# Reshaping a minibinder against a bacterial response regulator

The target is a response regulator from Bacillota, or possibly a single domain of one. The binder is a 64-residue miniprotein with three helices. Every structure and binding outcome here comes from computation, not from experiment.

Target: MKKILLVDDEQSFLQNLDMALSKYFEIYAATGVREAIDILKQNVIDLICSDLYMRDGTGVDLLQEVKKNHRNIPFILLSGIEYNWDIKMAEHYGAIFIPKGEFDLIKQIVTIADL

Starting binder: DELRELFRRAVRRLRRANKRAYREFLSAFIRALAETDDEEEIIESLERFLRRYRDARLGIEAAQ

Modelled complex:
Amino acid sequence: MKKILLVDDEQSFLQNLDMALSKYFEIYAATGVREAIDILKQNVIDLICSDLYMRDGTGVDLLQEVKKNHRNIPFILLSGIEYNWDIKMAEHYGAIFIPKGEFDLIKQIVTIADL
Amino acid sequence: DELRELFRRAVRRLRRANKRAYREFLSAFIRALAETDDEEEIIESLERFLRRYRDARLGIEAAQ
């Protein structure tokens, strides 16, 4: 099973996303940028799915840290807000944006993971 | 697809009206996606969800 890192500081959403993806992936979950980085240091992660705005940083901050370590991990930015400059910036760095209210959300994540 | 667009408009109105209810809605939405791939069933279940949050129940009327 491929290993996905889910990063979101909204606990209820994180738990439900974990449940929705658990038949496709081995799940690693973080509630912020710092915890996500610790997980990445200690585990081989195949796909990252991160929220944009968190209390200790942003999904853009996390993406830049991932790129800094020369890792070519697919990065999904999953957000409930409308398209904005930060999302555009993340896409410039190679992230894939998916709205949290998208009916095809699970299917898109699975497709990006090449499952 | 007309149903999807009406639903999206209702969700955008909810987001602007009540950010807490919107966060709860998104959590419920992901749960619904895990349980069924029938879009009409998903929309119906989420309308009932929004009725429990009276202040946030604004724009899902067209979701039928």
């Amino acid at each position: 099973m491929k290993k996905i890192l889910l990063v979101d500081d909204e606990q209820s959403f994180l738990q439900n996303l974990d449940m929705a993806l658990s038949k496709y992936f081995e799940i690693y979950a973080a509630t912020g940028v710092r915890e996500a980085i610790d997980i990445l240091k200690q585990n081989v992660i195949d796909l990252i799915c991160s929220d944009l705005y968190m209390r200790d940083g942003t999904g853009v901050d996390l993406l830049q840290e991932v790129k800094k370590n020369h890792r070519n991990i697919p990065f999904i930015l999953l957000s409930g807000i409308e398209y904005n400059w930060d999302i555009k910036m993340a896409e410039h760095y190679g992230a894939i944006f998916i709205p949290k209210g998208e009916f095809d959300l699970i299917k898109q994540i699975v497709t990006i993971a090449d499952l | 697809d007309e149903l999807r667009e009406l639903f999206r408009r209702a969700v955008r109105r909810l987001r602007r009206a009540n950010k807490r209810a919107y966060r709860e809605f998104l959590s419920a939405f992901i749960r619904a996606l895990a349980e069924t791939d029938d879009e009409e069933e998903i929309i119906e279940s989420l309308e009932r969800f929004l009725r429990r949050y009276r202040d946030a129940r604004l724009g899902i009327e067209a979701a039928q």

In the starting model, the binder's second helix lies against the target's helical residues Ser12, Phe13, Asn16, Leu17 and Ala20. Side chains from all three binder helices gather around Phe103, in a target loop. The binder's Arg4, Arg15 and Arg23 form salt bridges with the target's Asp104, Glu82 and Glu10, respectively.

Each round mutates the running best, the top design so far, and is compared with it.

## Round 1: S27Y/I30D/L33Y

The binder's Ser27 hydrogen-bonds to the target's Ser12 and Asn16. Its Ile30 rests against the target's Phe13, Asn16, Leu17 and Leu105, and its Leu33 against Phe103 and Ile106. How would S27Y/I30D/L33Y change engagement with the target?

It is predicted to weaken engagement sharply, and the variant has no reliable docked position. A charge in a greasy patch and two bulky new rings are all plausible causes, but this round cannot separate them.

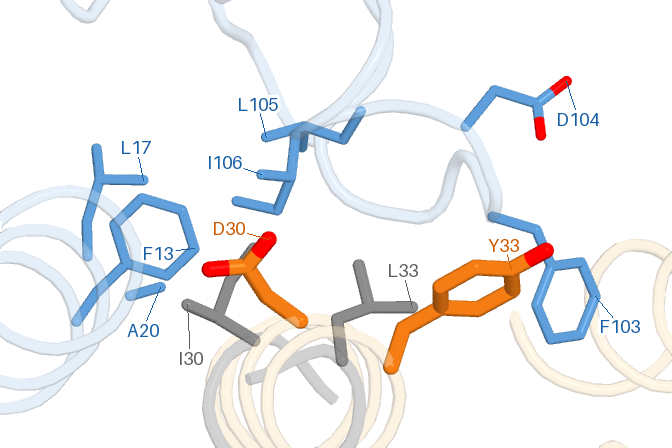
I30D and L33Y laid onto the earlier design's pose near the target's Phe13, Leu17 and Phe103, with old side chains gray, new ones orange and target residues blue. Here and below, any dashes link polar atoms that lie close in one sampled model; the discussion ignores those that don't recur across predictions.

## Round 2: R15K/A34L/I43V

The binder's Arg15 pairs with the target's Glu82, while its Ala34 touches the target's Ala20 and its Ile43 touches Phe103. Would R15K/A34L/I43V be expected to raise or lower binding?

Lower it, most likely, and by a lot. No convincing complex emerges. Leucine may crowd a spot that suits alanine, though the changes at 15 and 43 could also contribute.

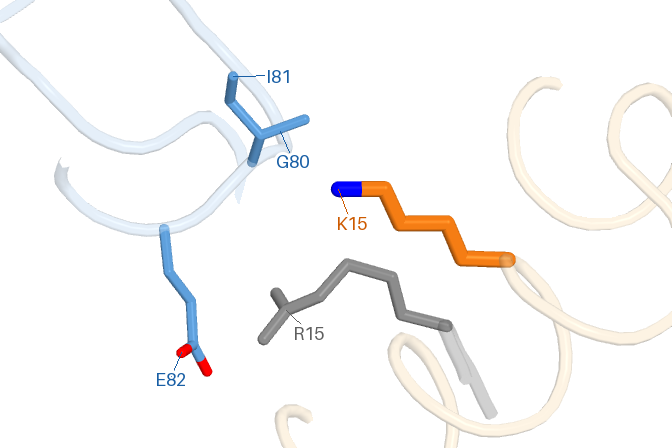
R15K beside the target's Gly80, Ile81 and Glu82.

## Round 3: F29Y

The binder's Phe29, in the second helix, lies against the target's Gly101, Glu102 and Phe103. If the binder carried F29Y, would its binding get stronger?

Yes, it is predicted to get much stronger, and this becomes the running best. Tyr29 still touches the target's Phe103 and now hydrogen-bonds to its backbone. Loops often leave backbone groups free, so tyrosine probably gains a polar anchor while keeping the ring's packing.

The binder's first helix also engages the loop more, with Leu3 reaching the target's Phe103 and Phe7 reaching Gly101 and Glu102. The binder's Tyr22 loses the target's Gly80, and its Ser27 loses a hydrogen bond to Ser12.

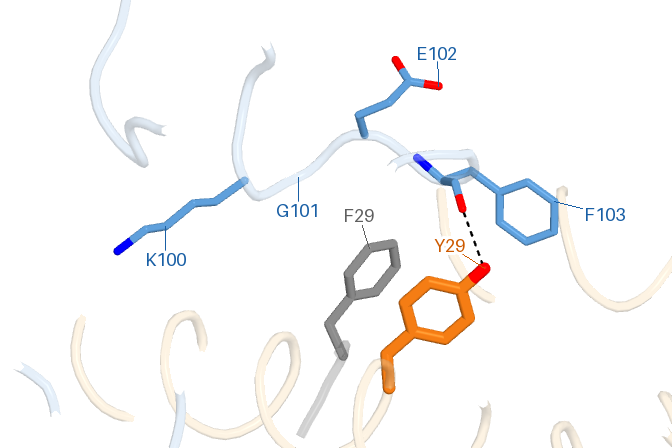
F29Y beside the target's Gly101, Glu102 and Phe103.

## Round 4: I30L

The binder's Ile30 now touches the target's Asn16, Leu17 and Ile106. What is the net effect of I30L on binding?

Essentially none is predicted, so the running best stays. Leu30 keeps those partners and adds the target's Phe13 and Ala20, but the binder's Ser27 and Arg31 let go of the target's Asn16. Extra packing may be offset by the lost contacts.

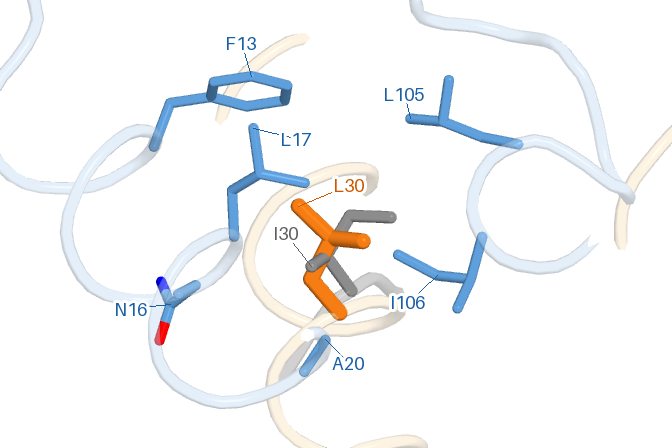
I30L among the target's Phe13, Asn16, Leu17 and Ile106.

## Round 5: L3I

The binder's Leu3, early in the first helix, leans on the target's Phe103. Does L3I raise binding?

It doesn't; predicted binding falls steeply. Ile3 has no lasting contact with the target. The binder's Phe7 loses the target's Glu102, its Ser27 loses hydrogen bonds to Asn16, and its Arg4 comes near the like-charged Lys107.

A new salt bridge (binder Arg8 to target Glu102) and a restored hydrogen bond (binder Tyr22 to target Gly80) don't make up for this. Isoleucine branches closer to the backbone than leucine, and that shape may fit poorly here.

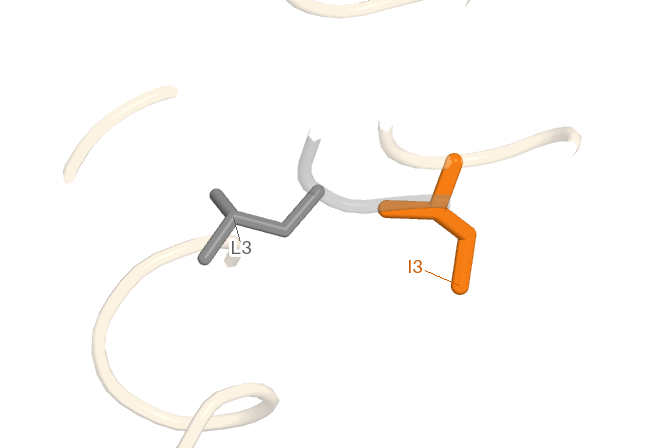
L3I, with the old binder laid onto the new pose and no target residue close enough to draw.

## Round 6: Y29D

The binder's Tyr29 touches the target's Phe103 and hydrogen-bonds to its backbone. How would Y29D change engagement?

It weakens predicted engagement drastically, leaving no trustworthy binding arrangement. Aspartate is short and charged, and presumably can neither cover the target's ring nor reach its backbone.

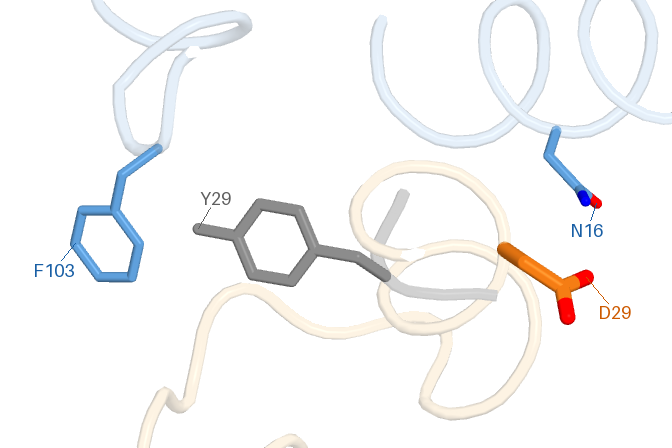
Y29D laid onto the earlier design's pose, with the target's Asn16 and Phe103.

## Round 7: Y29K

The same binder Tyr29, set against the target's Phe103, now becomes lysine. Would Y29K be expected to raise or lower binding?

Lower it, most likely, and severely, with no dependable docking. Lysine is long and can donate hydrogen bonds, but it has no flat face. With both charges faring badly, the position appears to favor a neutral aromatic ring.

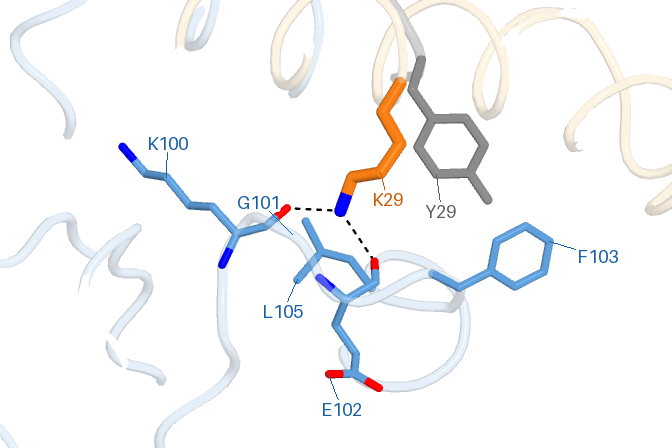
Y29K beside the target's loop from Lys100 to Phe103, and Leu105.

## Round 8: F7V

The binder's Phe7, in the first helix, spans the target's Gly101, Glu102 and Phe103. With F7V, would binding get stronger?

No, it is predicted to weaken greatly, and where the binder sits becomes uncertain. Valine is hydrophobic too, but it is probably too short to reach across the loop.

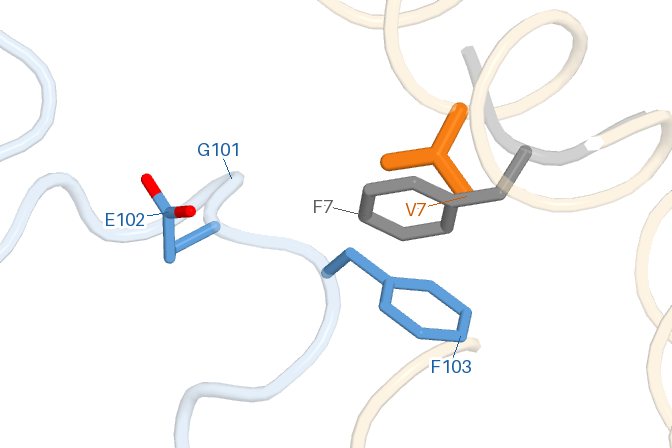
F7V beside the target's Gly101, Glu102 and Phe103.

## Round 9: F7Y/R31L/S45A

The binder's Phe7 covers that same loop, and its Arg31 touches the target's Asn16 and Met19. Its Ser45, in the third helix, has no stable partner on the target. What is the net effect of F7Y/R31L/S45A?

A net gain in predicted binding, and all three mutations carry forward. Tyr7 touches the target's Gly101 and Phe103 and hydrogen-bonds to the Gly101 backbone. Leu31 keeps arginine's partners, Ala45 stays out of contact, and the binder's Arg23 now presses against the target's Glu10.

The new hydrogen bond echoes round 3, and leucine is a natural neighbor for methionine. Still, no single mutation can claim the gain.

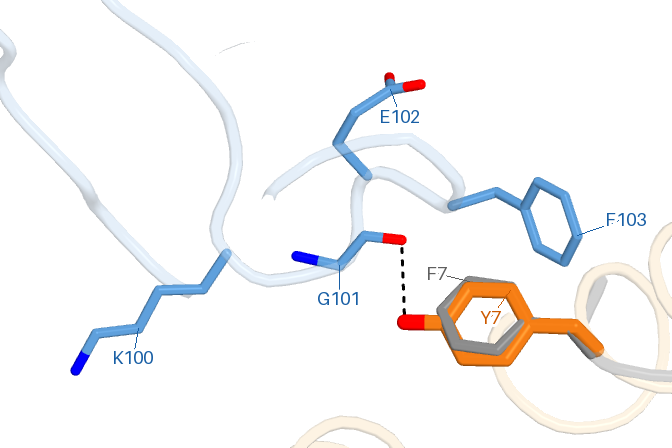
F7Y beside the target's Lys100, Gly101, Glu102 and Phe103.

## Round 10: Y29R/L31F/A34V

The binder's Tyr29 holds the target's Phe103, its Leu31 touches Asn16 and Met19, and its Ala34 touches Met19 and Ala20. Does Y29R/L31F/A34V raise binding?

It doesn't; predicted binding drops far, with no credible placement on the target. Another charge at 29 fits the earlier losses there, although added bulk at 31 and 34 may hurt too.

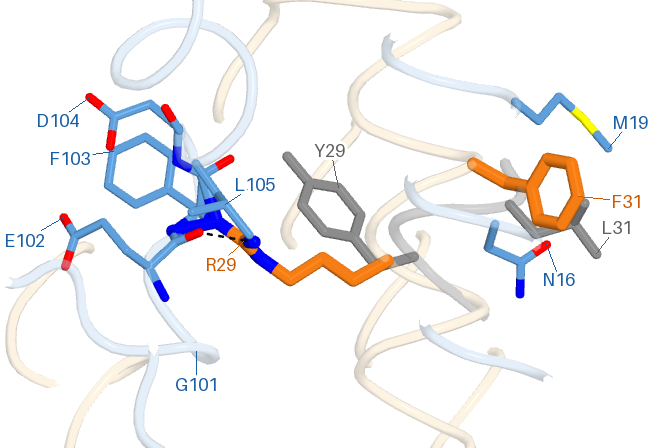
Y29R and L31F with the target's Asn16, Met19 and Phe103.

## Round 11: R4F/L26N/D37E

The binder's Arg4 touches the target's Phe103 and pairs with Asp104. Its Leu26 lies on the target's Lys100 and Gly101, and its loop residue Asp37 pairs with Lys23. How would R4F/L26N/D37E change engagement?

It is predicted to weaken engagement greatly, and the complex is poorly defined. Phenylalanine cannot form a salt bridge and asparagine offers little greasy surface, so either could be responsible. The longer acid at 37 cannot be cleared either.

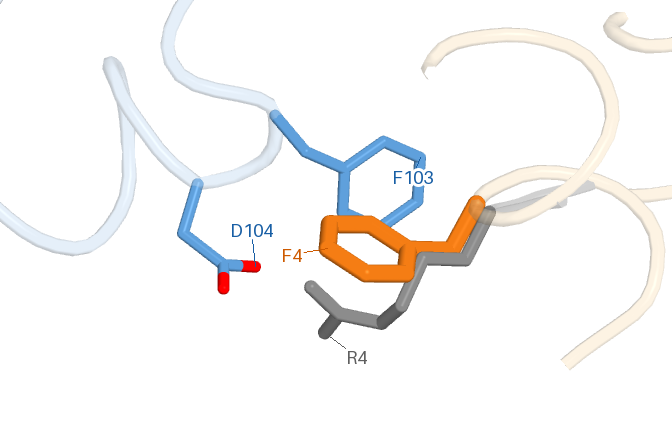
R4F laid onto the earlier design's pose, beside the target's Phe103 and Asp104.

## Round 12: D1N/R8E/I30L

The binder's Asp1 and Arg8 have no lasting target contacts, while its Ile30 touches the target's Phe13, Asn16, Leu17 and Ile106. Would D1N/R8E/I30L be expected to raise or lower binding?

Raise it, most likely, making this the running best. Asn1 stays free, Glu8 only grazes the target's Phe103, and Leu30 keeps isoleucine's partners. The binder's Leu26 gains the target's Phe13, while its Ser27 leaves Phe13 and regains a hydrogen bond to Ser12.

These small shifts don't clearly explain the gain. I30L alone was neutral in an earlier design, so the other mutations or the changed surroundings may matter.

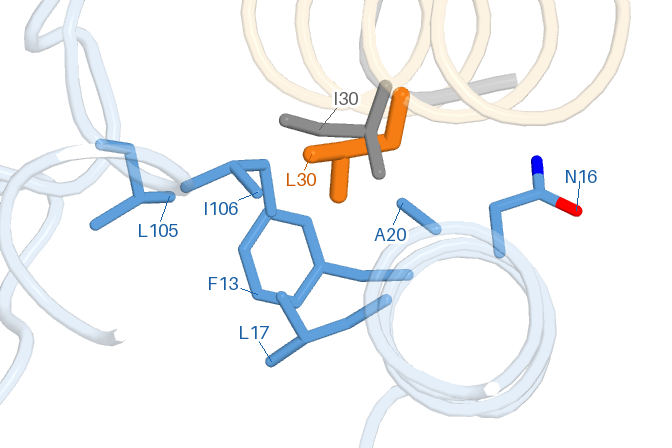
I30L amid the target's Phe13, Asn16, Leu17 and Ile106.

## Round 13: E39D

The binder's Glu39, in the third helix, touched the target's Phe103 at the start but no longer makes regular contact. With E39D, would binding get stronger?

No, predicted binding stays about the same, and the mutation is dropped. Asp39 is also out of contact, so shortening the acid probably changes little.

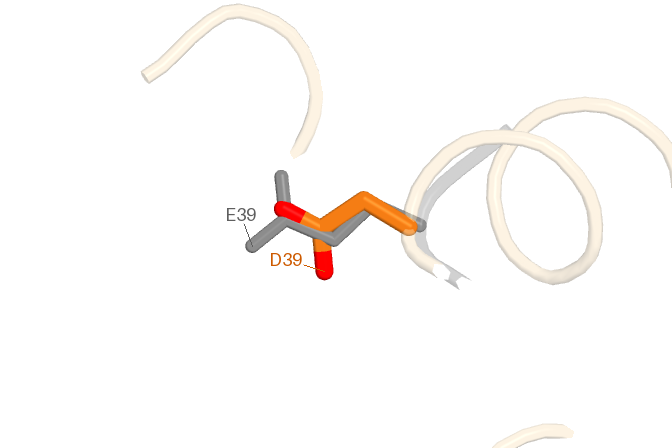
E39D, with no target residue close enough to draw.

## Round 14: N1S/N18D/D55V

The binder's Asn1 at the chain's start, Asn18 in a loop and Asp55 in the third helix all lack steady target partners. What is the net effect of N1S/N18D/D55V?

No net effect is predicted, and the running best stands. None of the replacements engages the target, which likely explains the indifference.

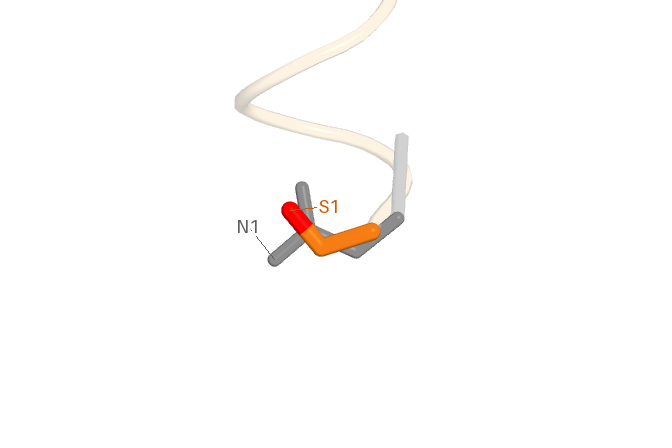
N1S, with no target residue near enough to show.

## Round 15: N1S/L50M/R52G

Like Asn1, the binder's third-helix residues Leu50 and Arg52 have no regular contact with the target. Does N1S/L50M/R52G raise binding?

It doesn't; predicted binding is about flat, so nothing is kept. The new residues also stay off the interface. Glycine tends to destabilize helices, but no cost to binding shows here.

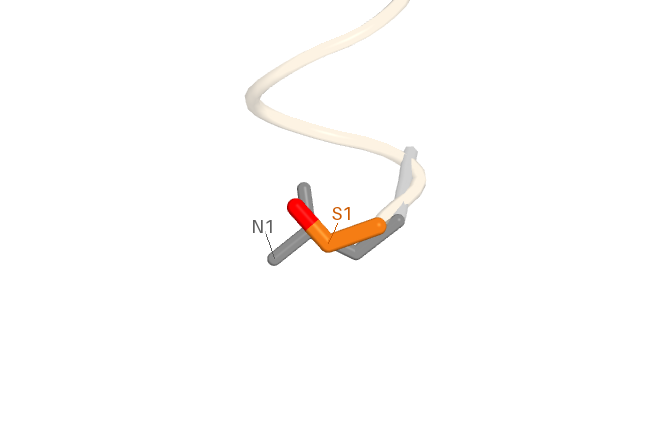
N1S, without any target residue in drawing range.

## Round 16: L3A/R4K/Y22S

The binder's Leu3 and Arg4 both touch the target's Phe103, and Arg4 also pairs with Asp104. Its Tyr22 rests on the target's Gly80. How would L3A/R4K/Y22S change engagement?

It weakens predicted engagement heavily, and no reliable complex results. All three side chains shrink, probably removing packing surface. Round 5 makes the loss of Leu3 a suspect, though not the only one.

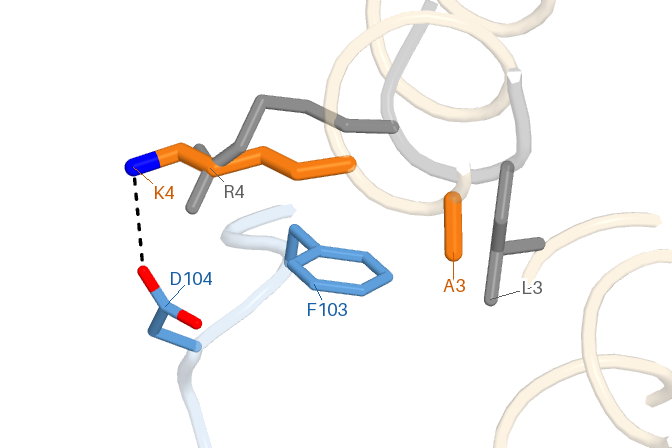
R4K and L3A beside the target's Phe103 and Asp104.

## Round 17: L3S/R15V/L26Q

The binder's Leu3 touches the target's Phe103, and its Arg15 now hydrogen-bonds to the backbone of Gly80 and Ile81. Its Leu26 lies against the target's Phe13, Lys100 and Gly101. Would L3S/R15V/L26Q be expected to raise or lower binding?

Lower it, most likely, by a wide margin, with the binder's position left in doubt. Both leucines turn polar, and valine cannot make arginine's side-chain hydrogen bonds. Any of these could account for the loss.

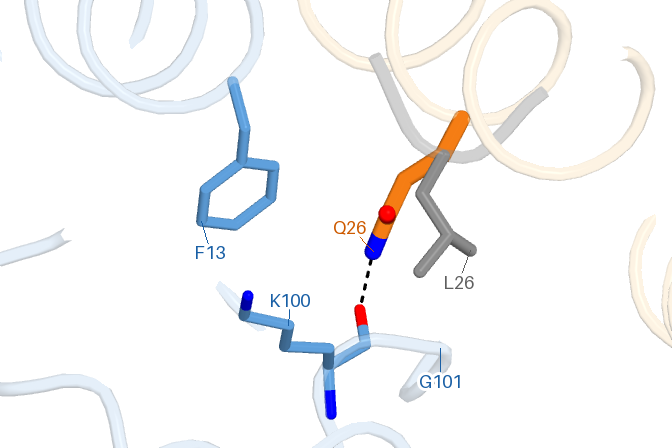
L26Q beside the target's Phe13, Lys100 and Gly101.

## The best design

The best design overall comes from round 12 and carries D1N/F7Y/R8E/F29Y/I30L/R31L/S45A. It is predicted to bind far better than the start, and its modelled interface is a confident one.

Final binder: NELRELYERAVRRLRRANKRAYREFLSAYLLALAETDDEEEIIEALERFLRRYRDARLGIEAAQ

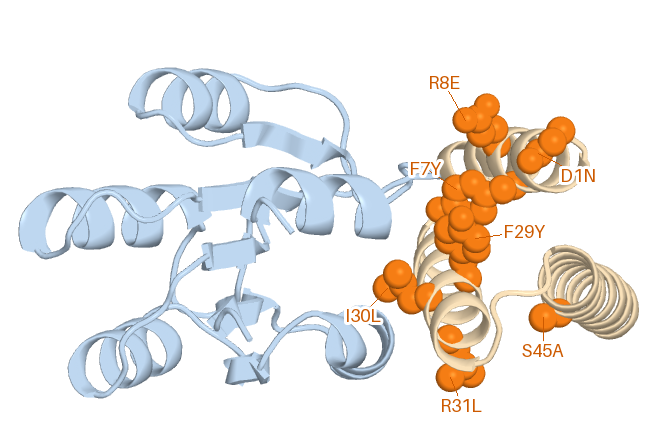
The whole final complex, with the target pale blue, the binder pale orange and side chains that differ from the start as orange spheres.

## What this target wants

Above all, the predictions favor a close fit around the target's loop from Gly101 to Phe103. Binder positions 29 and 7 want aromatic rings, and tyrosine at each also hydrogen-bonds to the loop's backbone. That benefit is isolated only at 29. Position 3 favors leucine against the target's Phe103, where even isoleucine does poorly.

Along the target's helix, the favored design has leucines at binder positions 26, 30 and 31, with isoleucine comparable at 30. It keeps a small Ala34, and a Ser27 that hydrogen-bonds to the target's Ser12 and Asn16. Around the rim, the binder's Arg4, Arg23 and Asp37 pair with the target's Asp104, Glu10 and Lys23, while its Arg15 and Tyr22 meet the loop at Gly80. Most of these positions were changed only in groups, and Arg23 not at all, so their individual worth is less certain.

The predictions argue against a charge at binder position 29, a short side chain at 7 and replacing Leu3. More tentatively, they disfavor polar residues at 26 and 30 and added bulk at 27 and 34. The changes tried away from the interface, at 18, 39, 50, 52 and 55, leave predicted binding much as it was.